User: The target is a RelE/ParE family toxin from Methylosinus: MRKLVYRLAANRDLKDIADFIGETSGDLDAGLAVADRFRAQCAKLAASPILLGRPREELSPGLRGYLFRDYIIFFRCTDERLEIVNILHSRRDLAATLDSSDGSP
The starting minibinder is: DLDELARLLRRLARILQRRIKQQGEDEYYYDNDDSDGDSLSFSQLFFKIEYYLKFYKKAKSNKKKKKKQKKKLEKQLKKVKKVL

A model of the two together, with the target as the first chain:
Amino acid sequence: MRKLVYRLAANRDLKDIADFIGETSGDLDAGLAVADRFRAQCAKLAASPILLGRPREELSPGLRGYLFRDYIIFFRCTDERLEIVNILHSRRDLAATLDSSDGSP
Amino acid sequence: DLDELARLLRRLARILQRRIKQQGEDEYYYDNDDSDGDSLSFSQLFFKIEYYLKFYKKAKSNKKKKKKQKKKLEKQLKKVKKVL
């Protein structure tokens, strides 16, 4: 069973998702419940004996994506670790988002 | 009164965040299984405290929403005290 690790960017993505759902629904518990669903899915990815998701080498070497509730859970996987890189809405410009995290020209 | 509670919870959240940061790298936030349970519990609790505090500040002008959020903050404080 792989150790589940989140990058800080993935944790920020979870906060943004919870904020969005909590604000639009008017129900704070709904926002936290959605964040918990994403965490549960990430745990399933880490616990799975098979490698889930699709390779996304075009975005970054070794990156995989798993579609969940209109978001893509982006992760990298070794024998011992599953690292959540980002959790982004499936209709975003993913190449720009993943490359431009530091604001380069 | 509610402002005092929010300040206390922000202070606890900062302490927990420093503990997590000192244990791990700045780029990572660990979701450990259950060895001690404390680091996973602290990380999840920190997430929830920040979330509730954010909405408490936004709901400052809505008395009913404020009361509901106070109740949630008190529940999270109980969980923090259990862990400490």
Where do they meet?

Advisor: A binder strand pairs with the target strand at Y6. The binder's second helix lays F47, Y51 and F55 against the target's helices, near A18, L28 and L32, with charged residues alongside. Every structure and binding effect here is a computed estimate, not a measurement.

User: What does E27W+D31W+F55S do to affinity?

Advisor: It reduces predicted affinity, so the starting design remains the parent sequence. Binder E27 had a backbone hydrogen bond to target L8, D31 touched target Y6, and F55 covered target D19, G22, E23 and L28. Serine probably covers too little, but no reliable pose emerges to separate the mutations.

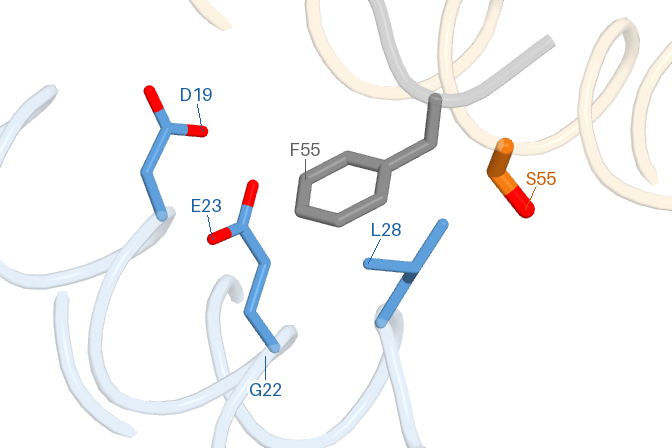
F55S beside target D19, G22, E23 and L28, with the old side chain gray, the new one orange and target residues blue. Only one of the repeated predictions is pictured each time, with dashes for its possible hydrogen bonds; the discussion ignores those that don't recur across predictions.

User: Summarise the binding consequence of Y30I+D31Y+K65L.

Advisor: Enhanced predicted binding, making this the parent sequence. Binder Y31 keeps aspartate's contact with target Y6, and its longer, aromatic side chain also packs against target R39 and hydrogen-bonds to N11. Binder I30 retains target V5 but loses K3, while L65 makes no lasting contact. Y31 plausibly contributes most, though it isn't isolated.

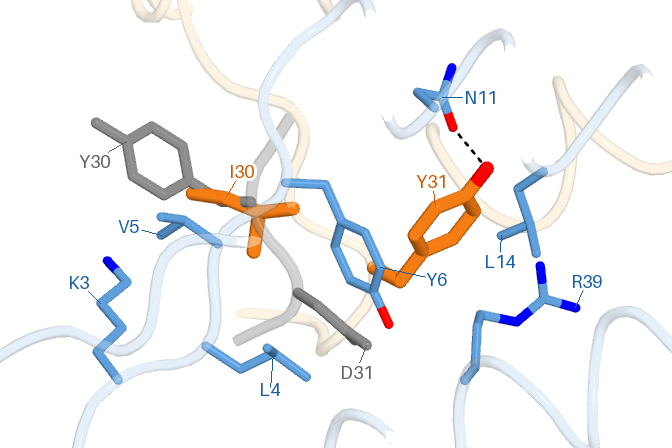
D31Y and Y30I near target V5, Y6, N11 and R39.

User: Is binding better after Y31K+F47K+Q76R?

Advisor: No, it is predicted to be far worse, with no dependable pose. Binder Y31 and F47 both lose their rings, and Q76's hydrogen bond to target D29 is put at risk. Lysine at 47 probably suits the nonpolar patch of target L14, L32 and A35 poorly.

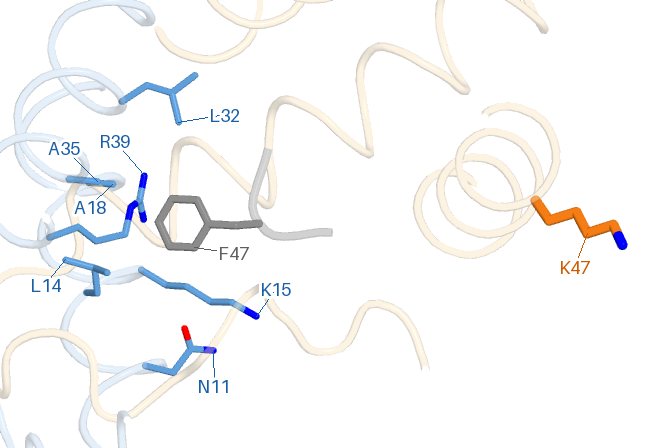
F47K, overlaid on the parent's pose, near target L14, K15, L32 and A35.

User: Is I30E+K54M+F55R an upgrade or a downgrade?

Advisor: A predicted downgrade. Binder E30 gives up target V5 and only grazes L4, and M54 loses lysine's salt bridge to target D19. Binder R55 forms salt bridges with target D19 and E23, which may not repay the losses elsewhere.

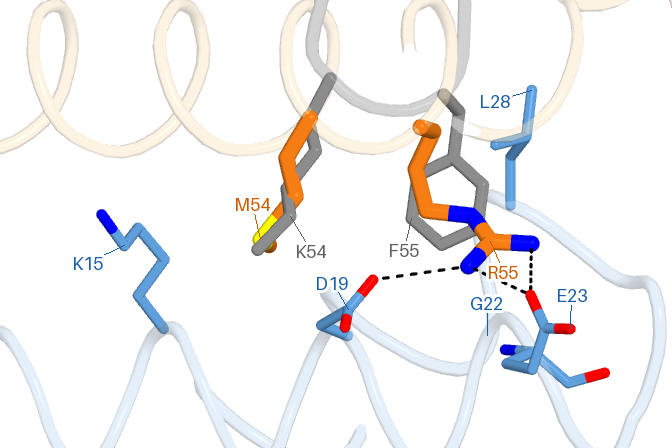
F55R and K54M near target D19, E23 and L28.

User: Is Y29N+Y51V+Q76R favourable?

Advisor: No, the prediction is strongly unfavourable, and the pose is uncertain. Binder Y29 lay against target L8 and N11. Binder Y51 packed on target A18, L28, G31 and L32 and hydrogen-bonded to L28's backbone. The smaller replacements probably leave gaps, though Q76R could also contribute.

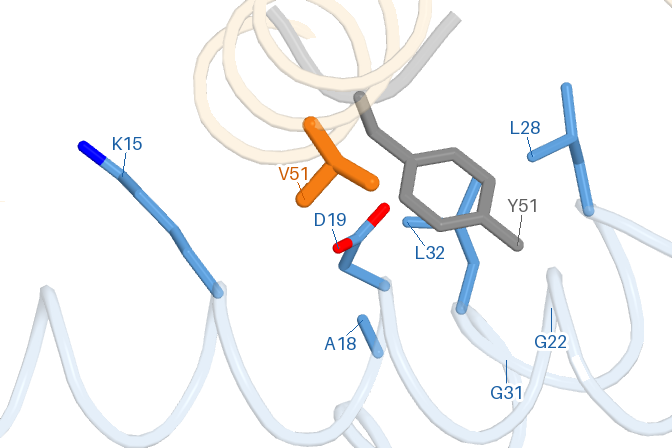
Y51V near target A18, L28, G31 and L32.

User: What does F47I alone do to affinity?

Advisor: Predicted affinity falls sharply, and no convincing pose remains. Binder F47 spanned target L14, K15, A18, L32 and A35. Isoleucine is hydrophobic too, so the patch seems to need the ring's reach and flat shape.

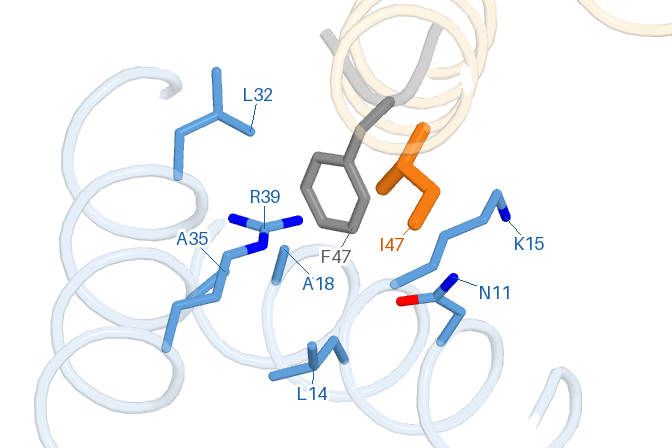
F47I near target L14, K15, A18, L32 and A35.

User: Summarise the effect of L45Q+Q69L.

Advisor: Enhanced modelled binding, and both mutations join the parent sequence. Binder position 45 has no steady contact either way, while 69 goes from brushing target G26 to brushing L28. Binder L65 now packs on target L28, although Y52 leaves it and K54 loses its salt bridge. A more hydrophobic surround for that target leucine may help.

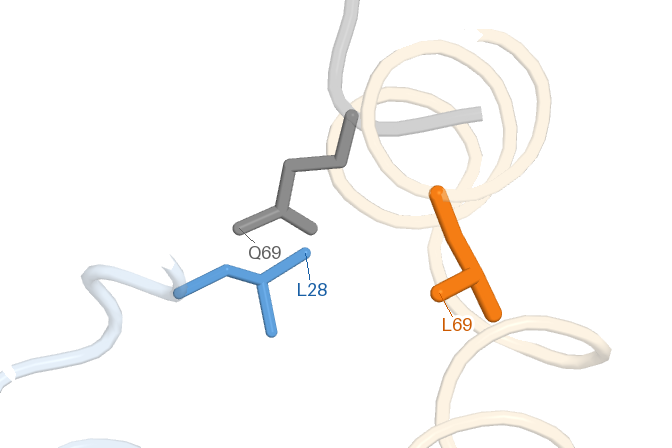
Q69L near target L28, with the old binder overlaid on the new pose.

User: Is binding better after F55R by itself?

Advisor: Not better; predicted binding is about unchanged, so the parent sequence stays. Of F55's contacts with target G22, E23 and L28, arginine keeps only G22. New polar contacts, including binder E50 with target K15 and binder Y52 with target D29, may compensate. This suggests the earlier I30E+K54M+F55R setback came from the other mutations.

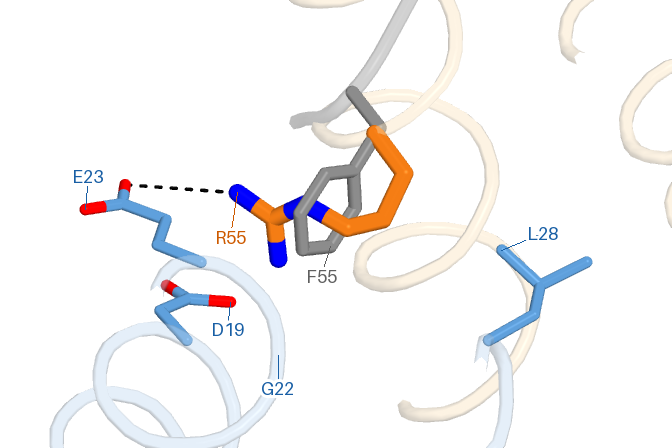
F55R near target G22, E23 and L28.

User: Is Y51W an upgrade or a downgrade?

Advisor: A large downgrade in the prediction. Tryptophan keeps the hydrogen bond to target L28's backbone, but trades packing on L28 for G22. Binder F55 loses target G22 and E23, and binder K54 loses target D19, so the bigger ring probably crowds out its neighbours.

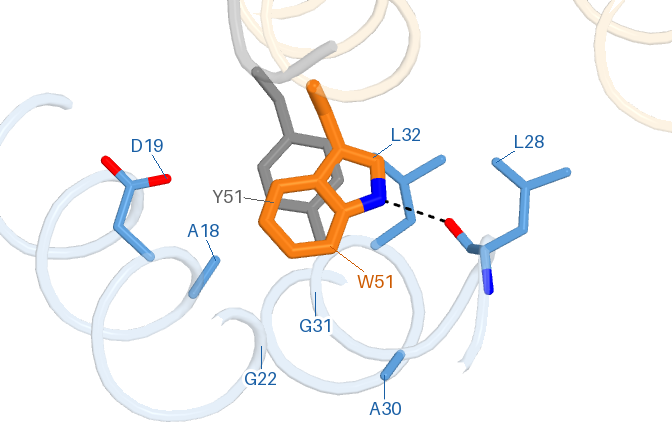
Y51W near target A18, G22, L28 and L32.

User: Is E27D+K54R favourable?

Advisor: It is predicted to be neutral and isn't kept. Binder D27 loses the backbone hydrogen bond to target L8. Binder R54 gains a salt bridge with target D19 but approaches the positive target K15, so attraction and repulsion may cancel.

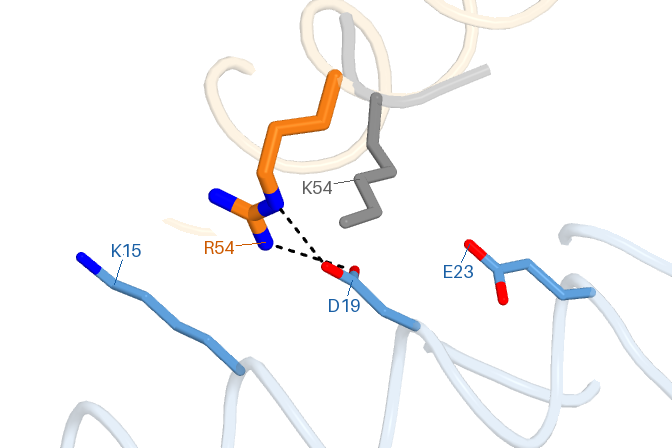
K54R near target K15 and D19.

User: What does E27D+G37E+Y51F do to affinity?

Advisor: It lowers predicted affinity. Binder D27 keeps its backbone bond this time, and E37 has no regular target partner. Binder F51 retains most of tyrosine's packing but loses target G31 and the hydrogen bond to L28's backbone. The missing hydroxyl is a likely cause, though not an isolated one.

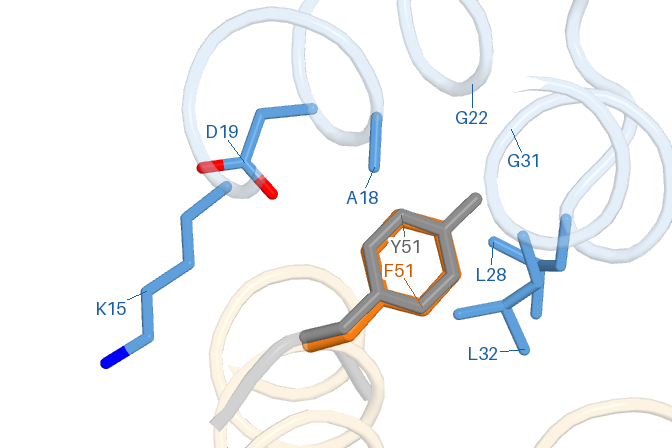
Y51F near target A18, L28, G31 and L32.

User: Summarise the consequence of S41T+F55R+K70R.

Advisor: Essentially unaltered predicted binding, so the parent sequence stands. Binder positions 41 and 70 form no persistent contacts. Binder R55 loses target L28 but packs on G22 and E23 and hydrogen-bonds to G22's backbone. This polar edge again appears to accept arginine.

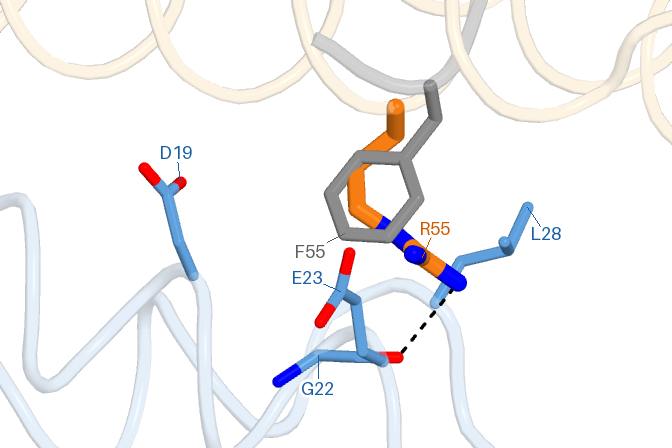
F55R beside target G22, E23 and L28.

User: Is binding better after Y28R+F47L+F55N?

Advisor: No, it is expected to be much worse, and no trustworthy pose forms. Three binder rings go: Y28 from target R7 and E83, F47 from its hydrophobic patch, and F55 from target G22, E23 and L28. The F47I result makes F47L a suspect, but the others may share the blame.

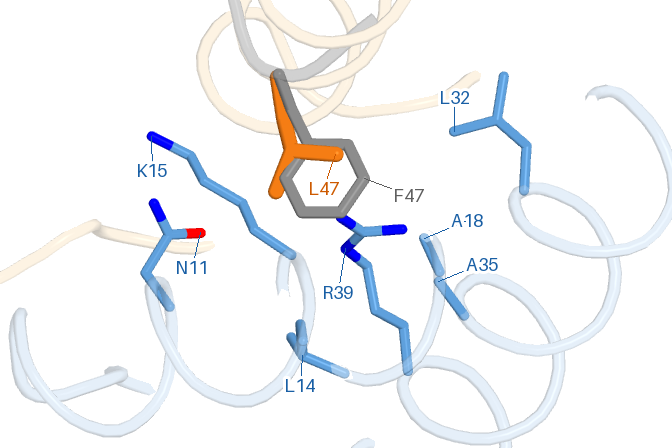
F47L near target L14, L32, A35 and R39.

User: Is L77S an upgrade or a downgrade?

Advisor: A predicted upgrade, and it becomes the parent sequence. Neither residue at this position in the binder's third helix touches the target consistently, so the contacts don't explain the gain.

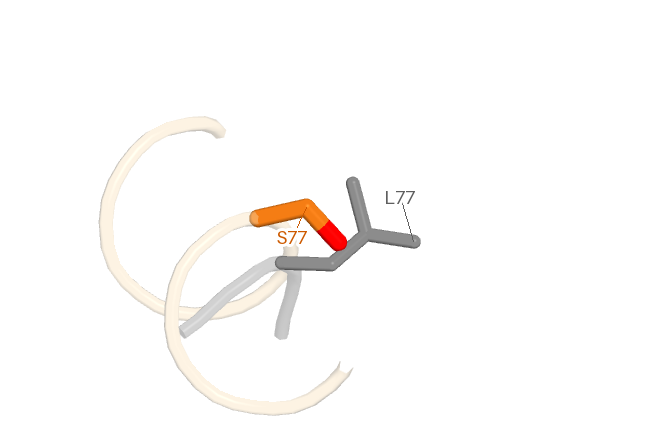
L77S, with no target residue close enough to draw.

User: Is E4A+N32H+K68Q favourable?

Advisor: Yes, it is modelled as favourable and carried forward. None of the old residues had a steady contact, and binder A4 still has none. Binder H32 pairs with target L4's backbone, packs on L4, Y6 and R39, and hydrogen-bonds to Y6. Binder Q68 hydrogen-bonds to the backbone of target G26 and L28. The binder strand also slips by one residue, so I30 replaces Y29 opposite target Y6. Either new anchor could account for the gain.

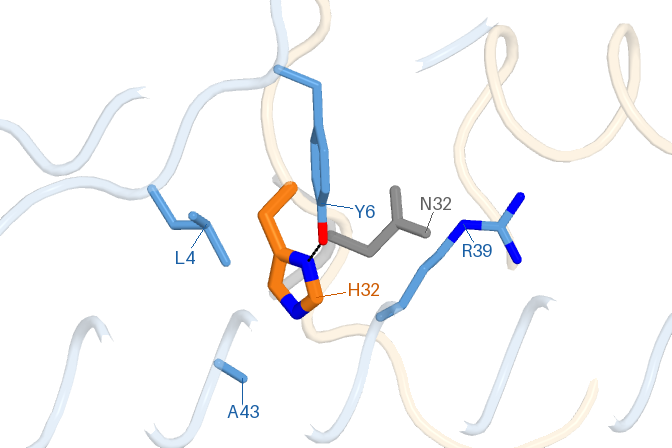
N32H near target L4, Y6 and R39.

User: What does I30L+H32I+F55K do to affinity?

Advisor: It greatly reduces predicted affinity. Binder L30 loses the backbone pairing with target Y6 and the packing on L8 and N11. Binder I32 lies against target K3 and V5, without histidine's hydrogen bonds. Binder K55 gains a salt bridge to target E23, but disrupted strand pairing probably outweighs it.

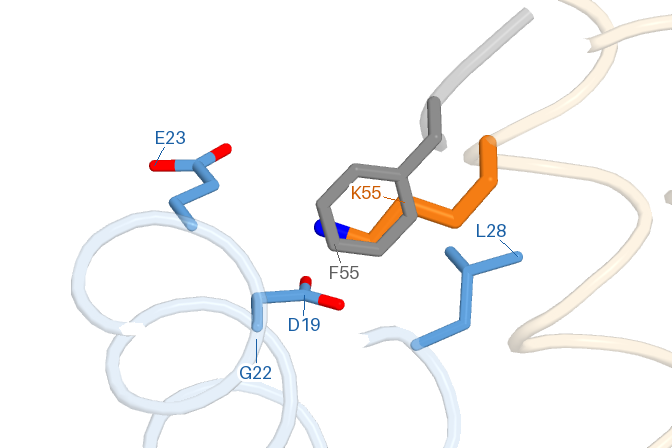
F55K near target E23 and L28.

User: Which design comes out best?

Advisor: The one carrying E4A+Y30I+D31Y+N32H+L45Q+K65L+K68Q+Q69L+L77S, predicted to bind far better than the start through a confidently modelled interface: DLDALARLLRRLARILQRRIKQQGEDEYYIYHDDSDGDSLSFSQQFFKIEYYLKFYKKAKSNKKLKKQLKKKLEKQSKKVKKVL

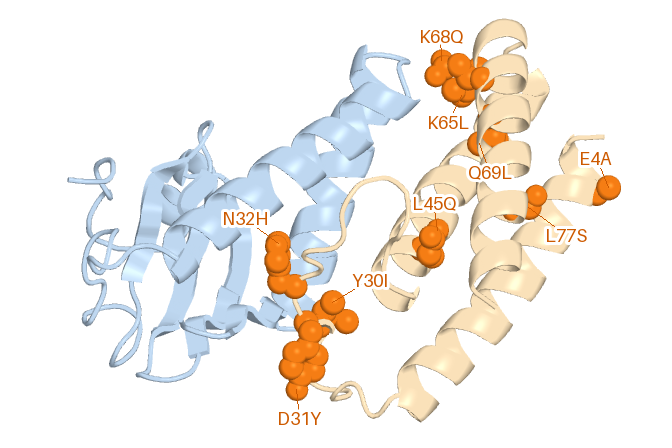
The final complex, with the target pale blue, the binder pale orange and side chains that differ from the start as orange spheres.

User: What does this target want from a binder?

Advisor: The predictions favour two aromatic anchors on the binder's second helix. F47 covers target L14, L32 and A35. Y51 fits between target A18, L28 and L32, with a hydroxyl available for hydrogen bonding.

They also favour a paired strand, with binder I30 and H32 bonding to the backbone of target Y6 and L4, and binder Y29 and Y31 packing on target V5. Around target L28, the best design places binder L65 and L69 for hydrophobic contact and Q68 for backbone hydrogen bonds. Binder position 55 is more forgiving, accepting phenylalanine or arginine.

The predictions argue against isoleucine at binder 47 and tryptophan at 51. Less certainly, they disfavour other non-aromatic residues at 47, losing the hydroxyl at 51, and giving up strand contacts in variants that add salt bridges at the edge.